The starting design is a 69-residue minibinder whose two helices both lie against the bacterial Holliday junction branch migration complex subunit RuvA. All structures and binding outcomes here come from computational prediction, not from measurement.

Target sequence: MIAHLRGELVTAGADWVVIDVAGVGYRCLVPASTRSRLPAQGAAVQLYTYLQVREDALTLYGFLTQAEYDLFELLLRVDGVGPKVALAVLSTTDPAAFRRAVAFEDLDAICRVPGIGRKTAQRLVLELKDKIGAVPAGGGGVPDGLPVAVAPAGDAWAEASEALIALGYSRGEAAAALARVRAEAGEAPSVETLVRLALKQLYRG

Starting binder sequence: GSSEEEEEEEREKLIRRLIILEKVLIELVKEYFEAENKGEDEEEIKFLRKQIQRIQEEIEKLKEKLKRQ

Predicted starting complex, target first:
């Protein structure tokens, strides 16, 4: 969901980087081949990012190009292909070459990727061949490049309440949390700030 | 007709909600990395991760609703 990070390259390892964005260090896992294409330490860098949220970890994956990001996301839809294997694909071959290997059913080329055996290569061909020529729908009808023109905002507190309810909190829980935010801060500058502060209240309750 | 107006109002509401949740997501992810960088309370990090997961799930639901419209 975080579409990209733009900041300063702080440090990098073989398959990870840290990007500083306004004083916050974001660690991203990257294809091993990306290391050689990074700018010098301290230079500006922008990565397309994919956020993976698991019960025990939050992981960012970073890519220098849209084509790499698109292939990464497509690969993750295949049973038996996780982020580690998807990164190996991107480290081993460029996105266009891999898409051609799938389209031509070149199992030998696909199997050269570490972590891809013949069974997984066959699954990749089966599941992706129909999708290789199509642009993946990026999660539906939401236009890329938000924001869209938005009608004048309503009451920020009402919007915050509705957002909390959408996240699974009861109307009572949302109202109580927002009442605490109002009593402590007096005024809130934005709906997203209200929701964030209310979630902190709900954490303690 | 009025049915088209109601559908457009609902779509605008869904888009507004999506924008709000994406901004909240960005702020919570920032807080998560700040907490990790400082070595803060493990319980707060766990809470942040859970809320990030909930928001991401709701964003996906909203995108799916917008796709059907």
């Amino acid at each position: 969901m975080i579409a990209h990070l733009r900041g300063e390259l702080v440090t990098a390892g073989a398959d990870w980087v840290v990007i500083d964005v306004a004083g916050v260090g974001y660690r991203c896992l990257v294809p091993a081949s990306t290391r050689s294409r990074l700018p010098a330490q301290g230079a500006a860098v922008q990565l397309y990012t994919y956020l993976q949220v698991r019960e025990d970890a939050l992981t960012l994956y970073g890519f220098l190009t849209q084509a790499e990001y698109d292939l990464f996301e497509l690969l993750l839809r295949v049973d038996g292909v996780g982020p580690k294997v998807a990164l190996a694909v991107l480290s081993t071959t460029d996105p266009a070459a891999f898409r051609r290997a799938v389209a031509f059913e070149d199992l030998d080329a696909i199997c050269r990727v570490p972590g891809i055996g013949r069974k997984t290569a066959q699954r990749l061909v089966l599941e992706l061949k129909d999708k290789i020529g199509a642009v993946p729908a990026g999660g539906g009808g939401v236009p890329d490049g938000l924001p869209v023109a938005v009608a004048p905002a309503g009451d920020a507190w009402a919007e915050a309440s509705e957002a909390l309810i959408a996240l699974g909190y009861s109307r009572g829980e949302a109202a109580a949390a927002l009442a605490r935010v109002r009593a402590e801060a007096g005024e809130a500058p934005s709906v997203e700030t209200l929701v964030r502060l209310a979630l902190k209240q709900l954490y303690r309750g | 007709g009025s049915s088209e107006e109601e559908e457009e109002e609902e779509r605008e509401k869904l888009i507004r909600r999506l924008i709000i949740l994406e901004k909240v997501l960005i702020e919570l992810v920032k807080e998560y990395f700040e907490a990790e960088n400082k070595g803060e309370d493990e319980e707060e990090i766990k809470f942040l991760r859970k809320q990030i997961q909930r928001i991401q799930e709701e964003i996906e639901k909203l995108k799916e609703k917008l796709k059907r419209q």

The binder spans two regions of the target. Its Y32, F33, R49 and I52 gather around target L58, in a region of strands and loops. Its I20, L21, V24, F47 and I55 meet the target's helices, around target L167, V191, V195 and L199. Each mutant below alters the working design, meaning the best binder so far.

## Mutant 1

Q: What does K30H, in the binder's first helix, do to predicted binding?

A: It leaves it about the same. Binder K30 rests against target V24, and histidine keeps that contact while adding a hydrogen bond to target Y26. Elsewhere, binder R49 fits less closely against target E55. A new hydrogen bond need not bring a net gain, and K30 stays.

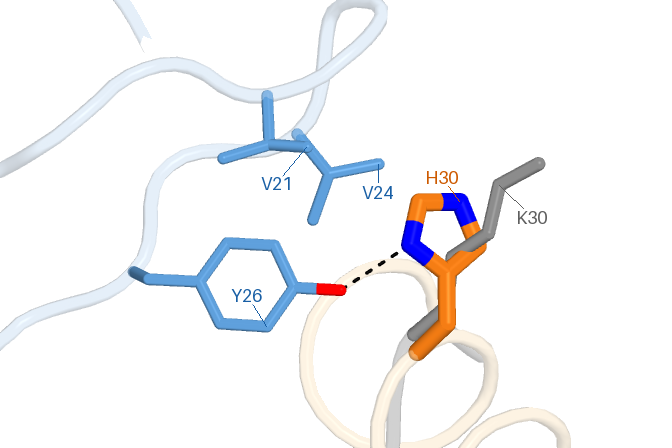
K30H beside target V21, V24 and Y26, with the old side chain gray, the new one orange and target residues blue. Dashes in these pictures mark polar contacts in a single prediction; the text goes by what most predictions agree on, which may be fewer bonds.

## Mutant 2

Q: How does E58Q, which removes a charge from the second helix, fare?

A: It ranks about level with the working design. Glutamate lies against target A166 and L167, whereas glutamine keeps only A166 and hydrogen-bonds to its backbone. Binder L28 gains target L199, but binder E31 loses its salt bridge to target R196. These trades may cancel, and the change is not kept.

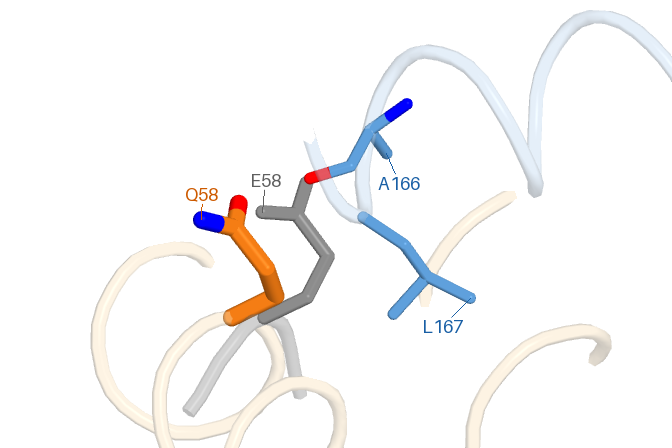
E58Q with target A166 and L167.

## Mutant 3

Q: What follows from I20T, which puts a smaller, polar residue in the first helix?

A: Predicted affinity rises. Isoleucine contacts target V191, while threonine reaches both V191 and E192. A side chain with a methyl and a hydroxyl plausibly suits this border between nonpolar and charged surface. Binder D41 also gains a hydrogen bond to target Y203, and binder L66 meets target L146. I20T enters the working design.

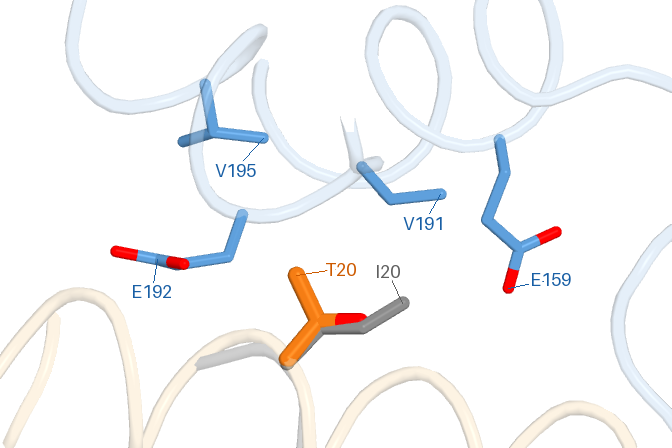
I20T among target E159, V191, E192 and V195.

## Mutant 4

Q: How does the calculation treat K13R in the first helix with F47Y in the second?

A: It disfavors the pair. Binder K13 forms a salt bridge with target E162, but arginine finds no lasting partner. Binder F47 lies against target L199, L202 and Y203; tyrosine keeps Y203 and hydrogen-bonds to the L199 backbone, giving up the nonpolar contact with the leucines. Either loss could explain the result, and neither change is kept.

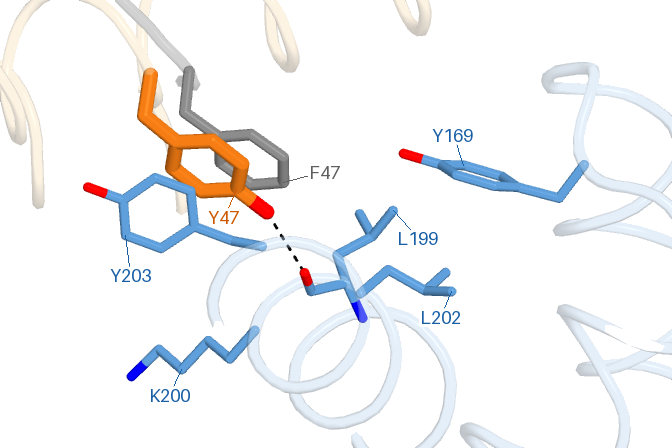
F47Y with target L199, L202 and Y203.

## Mutant 5

Q: What happens when K30D reverses a charge in the first helix?

A: The mutant is predicted to bind worse. Aspartate hydrogen-bonds to target Y26 but loses lysine's contact with target V24. Histidine makes a similar bond while holding that valine and costs nothing, so covering the valine may matter here. Distant losses, including contacts with target L146, could also contribute. Lysine stays.

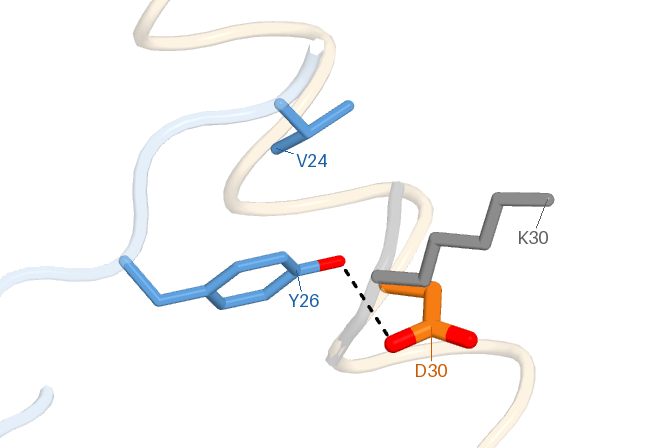
K30D next to target V24 and Y26.

## Mutant 6

Q: Where do T20I and F33I in the first helix, with F47I in the second, leave the design?

A: It ranks far worse. The binder cannot be placed reliably, so its new contacts are unknown. In the working design, F33 sits against target Y26, L58 and L60, and F47 against target L199, L202 and Y203. Isoleucine may be unable to replace these broad rings, and T20I undoes an earlier gain. The effects cannot be separated, and all are discarded.

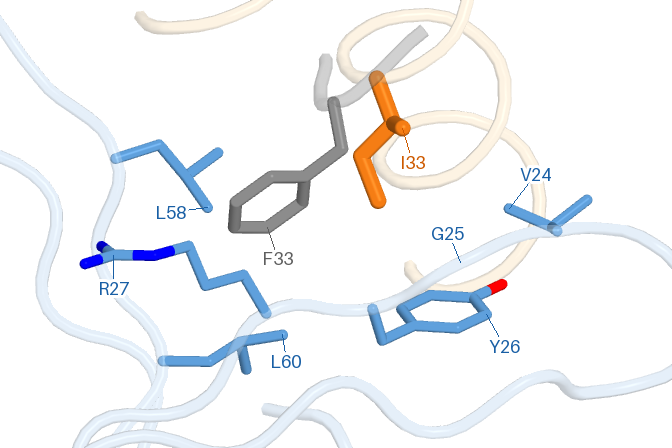
F33I with target Y26, L58 and L60.

## Mutant 7

Q: What is the effect of E34Q in the first helix plus I52R and R54Q in the second?

A: The predicted effect is strongly negative, and no dependable arrangement of the complex emerges. Beforehand, binder E34 touches target V24, binder I52 meets target L58, and binder R54 hydrogen-bonds to target Y169. Placing a charged arginine against a leucine is a plausible cause, though it is not tested alone. The working design stands.

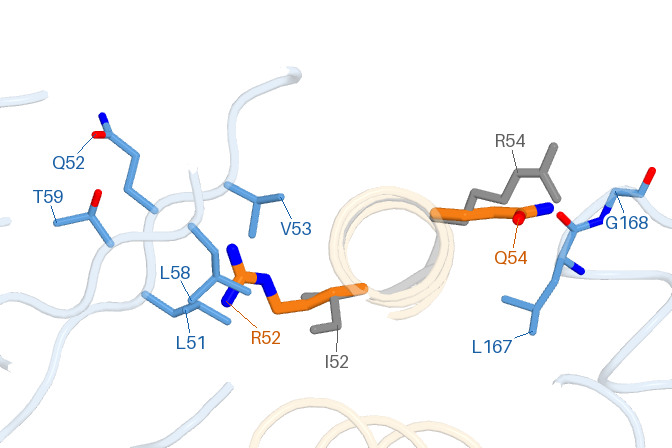
R54Q and I52R laid onto the earlier design's pose, with target L51, V53, L58 and L167.

## Mutant 8

Q: How do V24M in the first helix and R49G in the second perform together?

A: Predicted affinity falls. Binder V24 contacts target E192 and V195, whereas methionine holds neither. Binder R49 runs along target E55 through L58 and hydrogen-bonds to the E55 backbone; glycine only grazes L58. The binder also shifts position. Glycine has no side chain and tends to loosen helices, but either change could be responsible. Both are dropped.

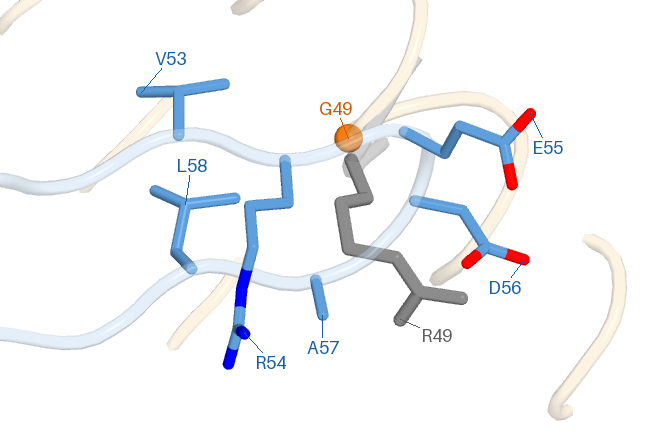
R49G beside target E55, D56, A57 and L58.

## Mutant 9

Q: Does K67R, near the end of the second helix, move the ranking?

A: The ranking is essentially unchanged. Neither lysine nor arginine makes a lasting contact with the target, and the charge is preserved, which probably explains the result. Neighboring binder L66 loses target L146 at no evident cost. The change is not adopted.

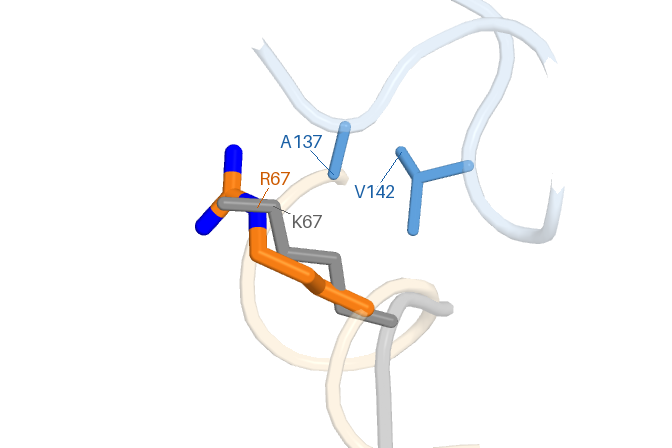
K67R with target A137 and V142.

## Mutant 10

Q: What comes of R16Y, L18A and L21I, all in the first helix?

A: The combination is disfavored by the calculation. Binder R16 forms a salt bridge with target E159 and lies along target V150, P152 and A153; tyrosine retains only V150. Alanine loses the faint contacts of binder L18. Binder L21 rests on target L167, while isoleucine merely brushes target A166. Contact thins at every changed site, so the cost may be shared, and nothing is kept.

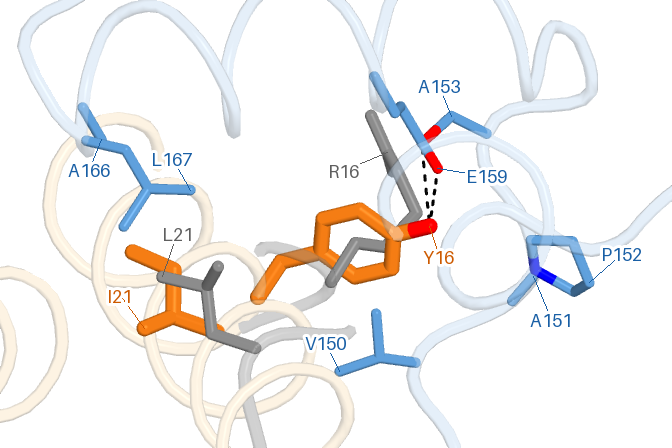
R16Y and L21I with target V150, P152, E159, A166 and L167.

## Mutant 11

Q: How does a mutant with R17Q and E27M in the first helix and L66K in the second compare?

A: It is predicted to bind about as well. Glutamine loses binder R17's salt bridge to target E162, and lysine loosens binder L66's contact with target L146. Binder E27 touches target R196, while methionine covers target E192 and T193 too. Elsewhere, binder E44 gains salt bridges and binder R16 loses its own. Gains may offset losses, and the working design is unchanged.

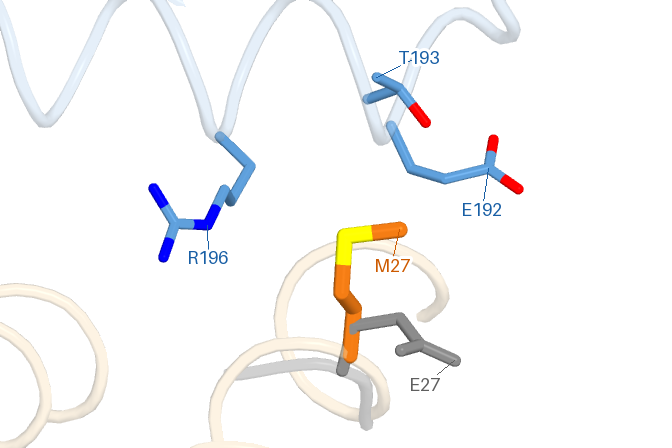
E27M beside target E192, T193 and R196.

## Mutant 12

Q: What do F47V and R54W, both in the second helix, bring about?

A: The mutant ranks worse. Valine loses the contacts of binder F47 with target L199, L202 and Y203, and tryptophan offers nothing lasting in place of binder R54's hydrogen bond to target Y169. The binder moves, bringing its E12 to target R196 and its I15 to target L199. One or both original residues may therefore help set its orientation, and both stay.

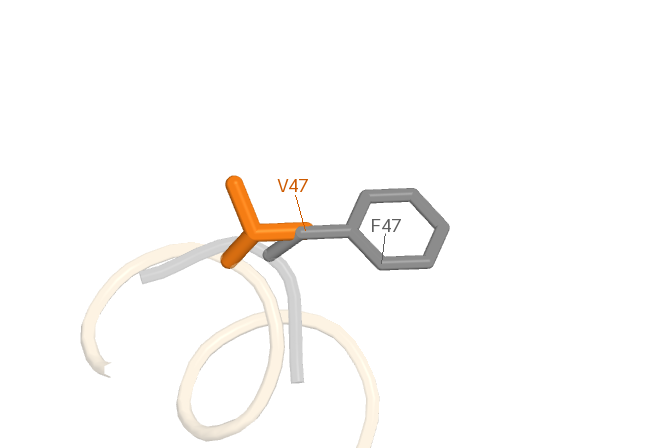
F47V with the old binder laid onto the new pose, where no target residue is near enough to draw.

## Mutant 13

Q: How does predicted binding respond to R11Y and E34D in the first helix, with L66I in the second?

A: The predicted effect is negative. Binder R11 skims target L146 and binder L66 rests on it, but neither replacement holds on to the target. Aspartate, shorter than binder E34, scarcely reaches target V24. Since mutants 9 and 11 tolerate a weaker contact at binder position 66, that loss alone seems an unlikely cause. The changes are set aside.

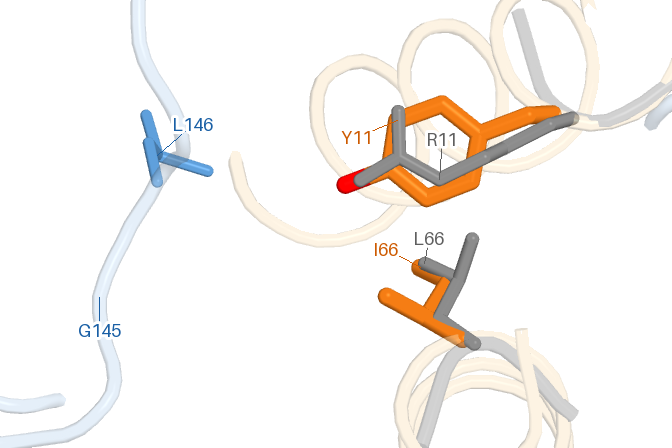
L66I and R11Y near target G145 and L146.

## Mutant 14

Q: What is predicted for F33L in the first helix with E58D in the second?

A: The pair is predicted to bind far worse, and no trustworthy placement is found. Leucine removes the ring that meets target Y26, L58 and L60, while aspartate shortens the side chain that reaches target A166 and L167. Together with mutant 6, this suggests that binder position 33 needs more than nonpolar character, although neither mutant isolates it. Neither change is kept.

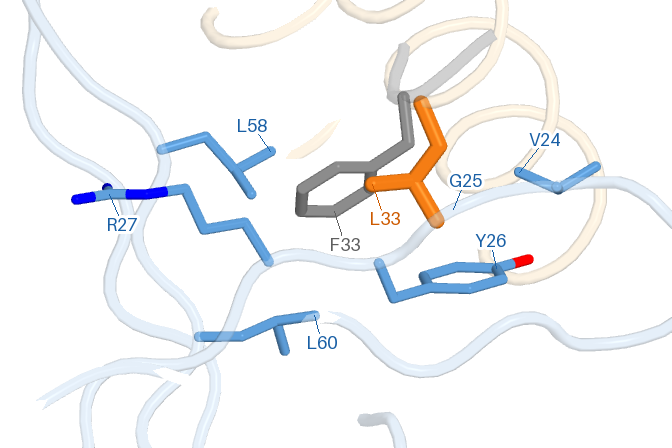
F33L laid onto the earlier design's pose, with target Y26, L58 and L60.

## Mutant 15

Q: Where does a mutant with E44L and Q51N, both in the second helix, rank?

A: It ranks better. Like the glutamate before it, binder L44 touches target Y203 and hydrogen-bonds to it through its own backbone. Asparagine keeps binder Q51's hydrogen bond to target Y169 but leans on that tyrosine instead of target L199. Binder R54 gains target L167 as binder E58 loses it. These modest differences do not clearly explain the gain. Both changes join the working design.

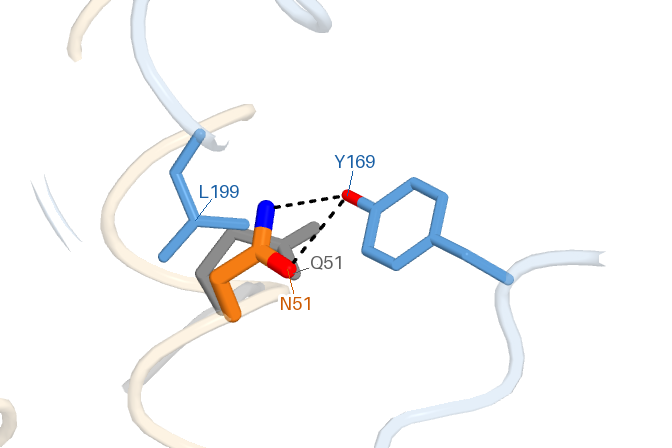
Q51N with target Y169 and L199.

## Mutant 16

Q: What does the calculation make of E10L, L21F and E27M in the first helix?

A: It favors them. Binder position 10 has no lasting target contact before or after. Binder L21 touches target L167, whereas phenylalanine spreads over target E162, A163 and A166, where small alanines plausibly leave room for a ring. Methionine extends binder E27's contact with target R196 to target E192 and V195. E27M also appears in the neutral mutant 11, and no single change can be credited. All three are carried forward.

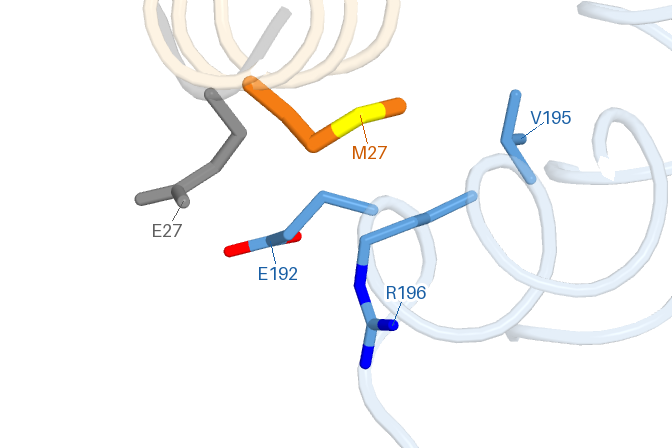
E27M beside target E192, V195 and R196.

## Mutant 17

Q: What results from V29I and K30H in the first helix, combined with E58Q in the second?

A: Predicted affinity falls. Isoleucine keeps binder V29's contact with target I2 and adds target L51. Histidine holds target V24, as lysine does, and hydrogen-bonds to target Y26. Glutamine stays on target A166. Apart from binder R16 losing target P152, the contacts offer little explanation. K30H and E58Q are each neutral in the starting design, which casts suspicion on V29I, but the background now differs. None is kept.

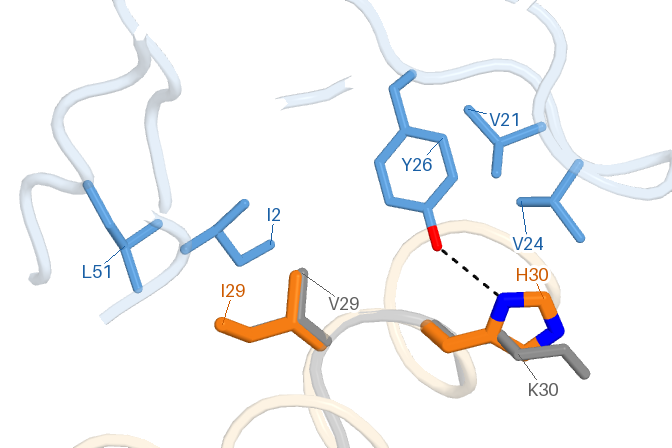
V29I and K30H with target I2, V24, Y26 and L51.

## The final design

The best design is mutant 16, which carries E10L, I20T, L21F, E27M, E44L and Q51N. It is predicted to bind far better than the start, and its interface is modelled with confidence.

Final binder sequence: GSSEEEEEELREKLIRRLITFEKVLIMLVKEYFEAENKGEDEELIKFLRKNIQRIQEEIEKLKEKLKRQ

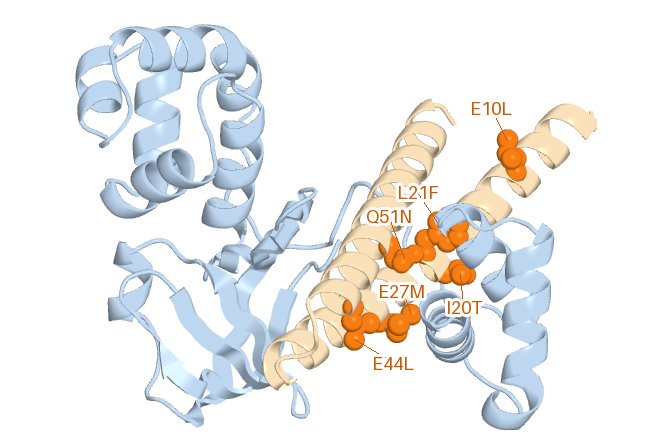
The final complex, with the target pale blue, the binder pale orange and side chains that differ from the start as orange spheres.

## What this target wants

The predictions favor a binder that covers both the strands and the helices of RuvA. On the strand side, they favor an aromatic binder F33 against target Y26, L58 and L60, a nonpolar binder I52 on target L58, and a long binder R49 that reaches the backbone of target E55. Binder positions 30 and 34 appear to need enough length to touch target V24.

On the helical side, they favor a small, polar binder T20 beside target V191, the only gain traced to a single change. The best design also sets its F21 over target A163 and A166, its M27 along target E192, V195 and R196, and its F47 on target L199 and Y203. Its L44 meets target Y203, its N51 and R54 meet target L167, and its R17 pairs with target E162.

The predictions disfavor mutants that replace binder F33 or F47, put arginine at binder position 52 or glycine at 49, or shorten 30 or 34 to aspartate. Most of this evidence comes from combined changes, so individual roles remain inferences. Adding a hydrogen bond is not enough by itself: the predictions favor keeping the nonpolar patches covered, with polar side chains along their edges.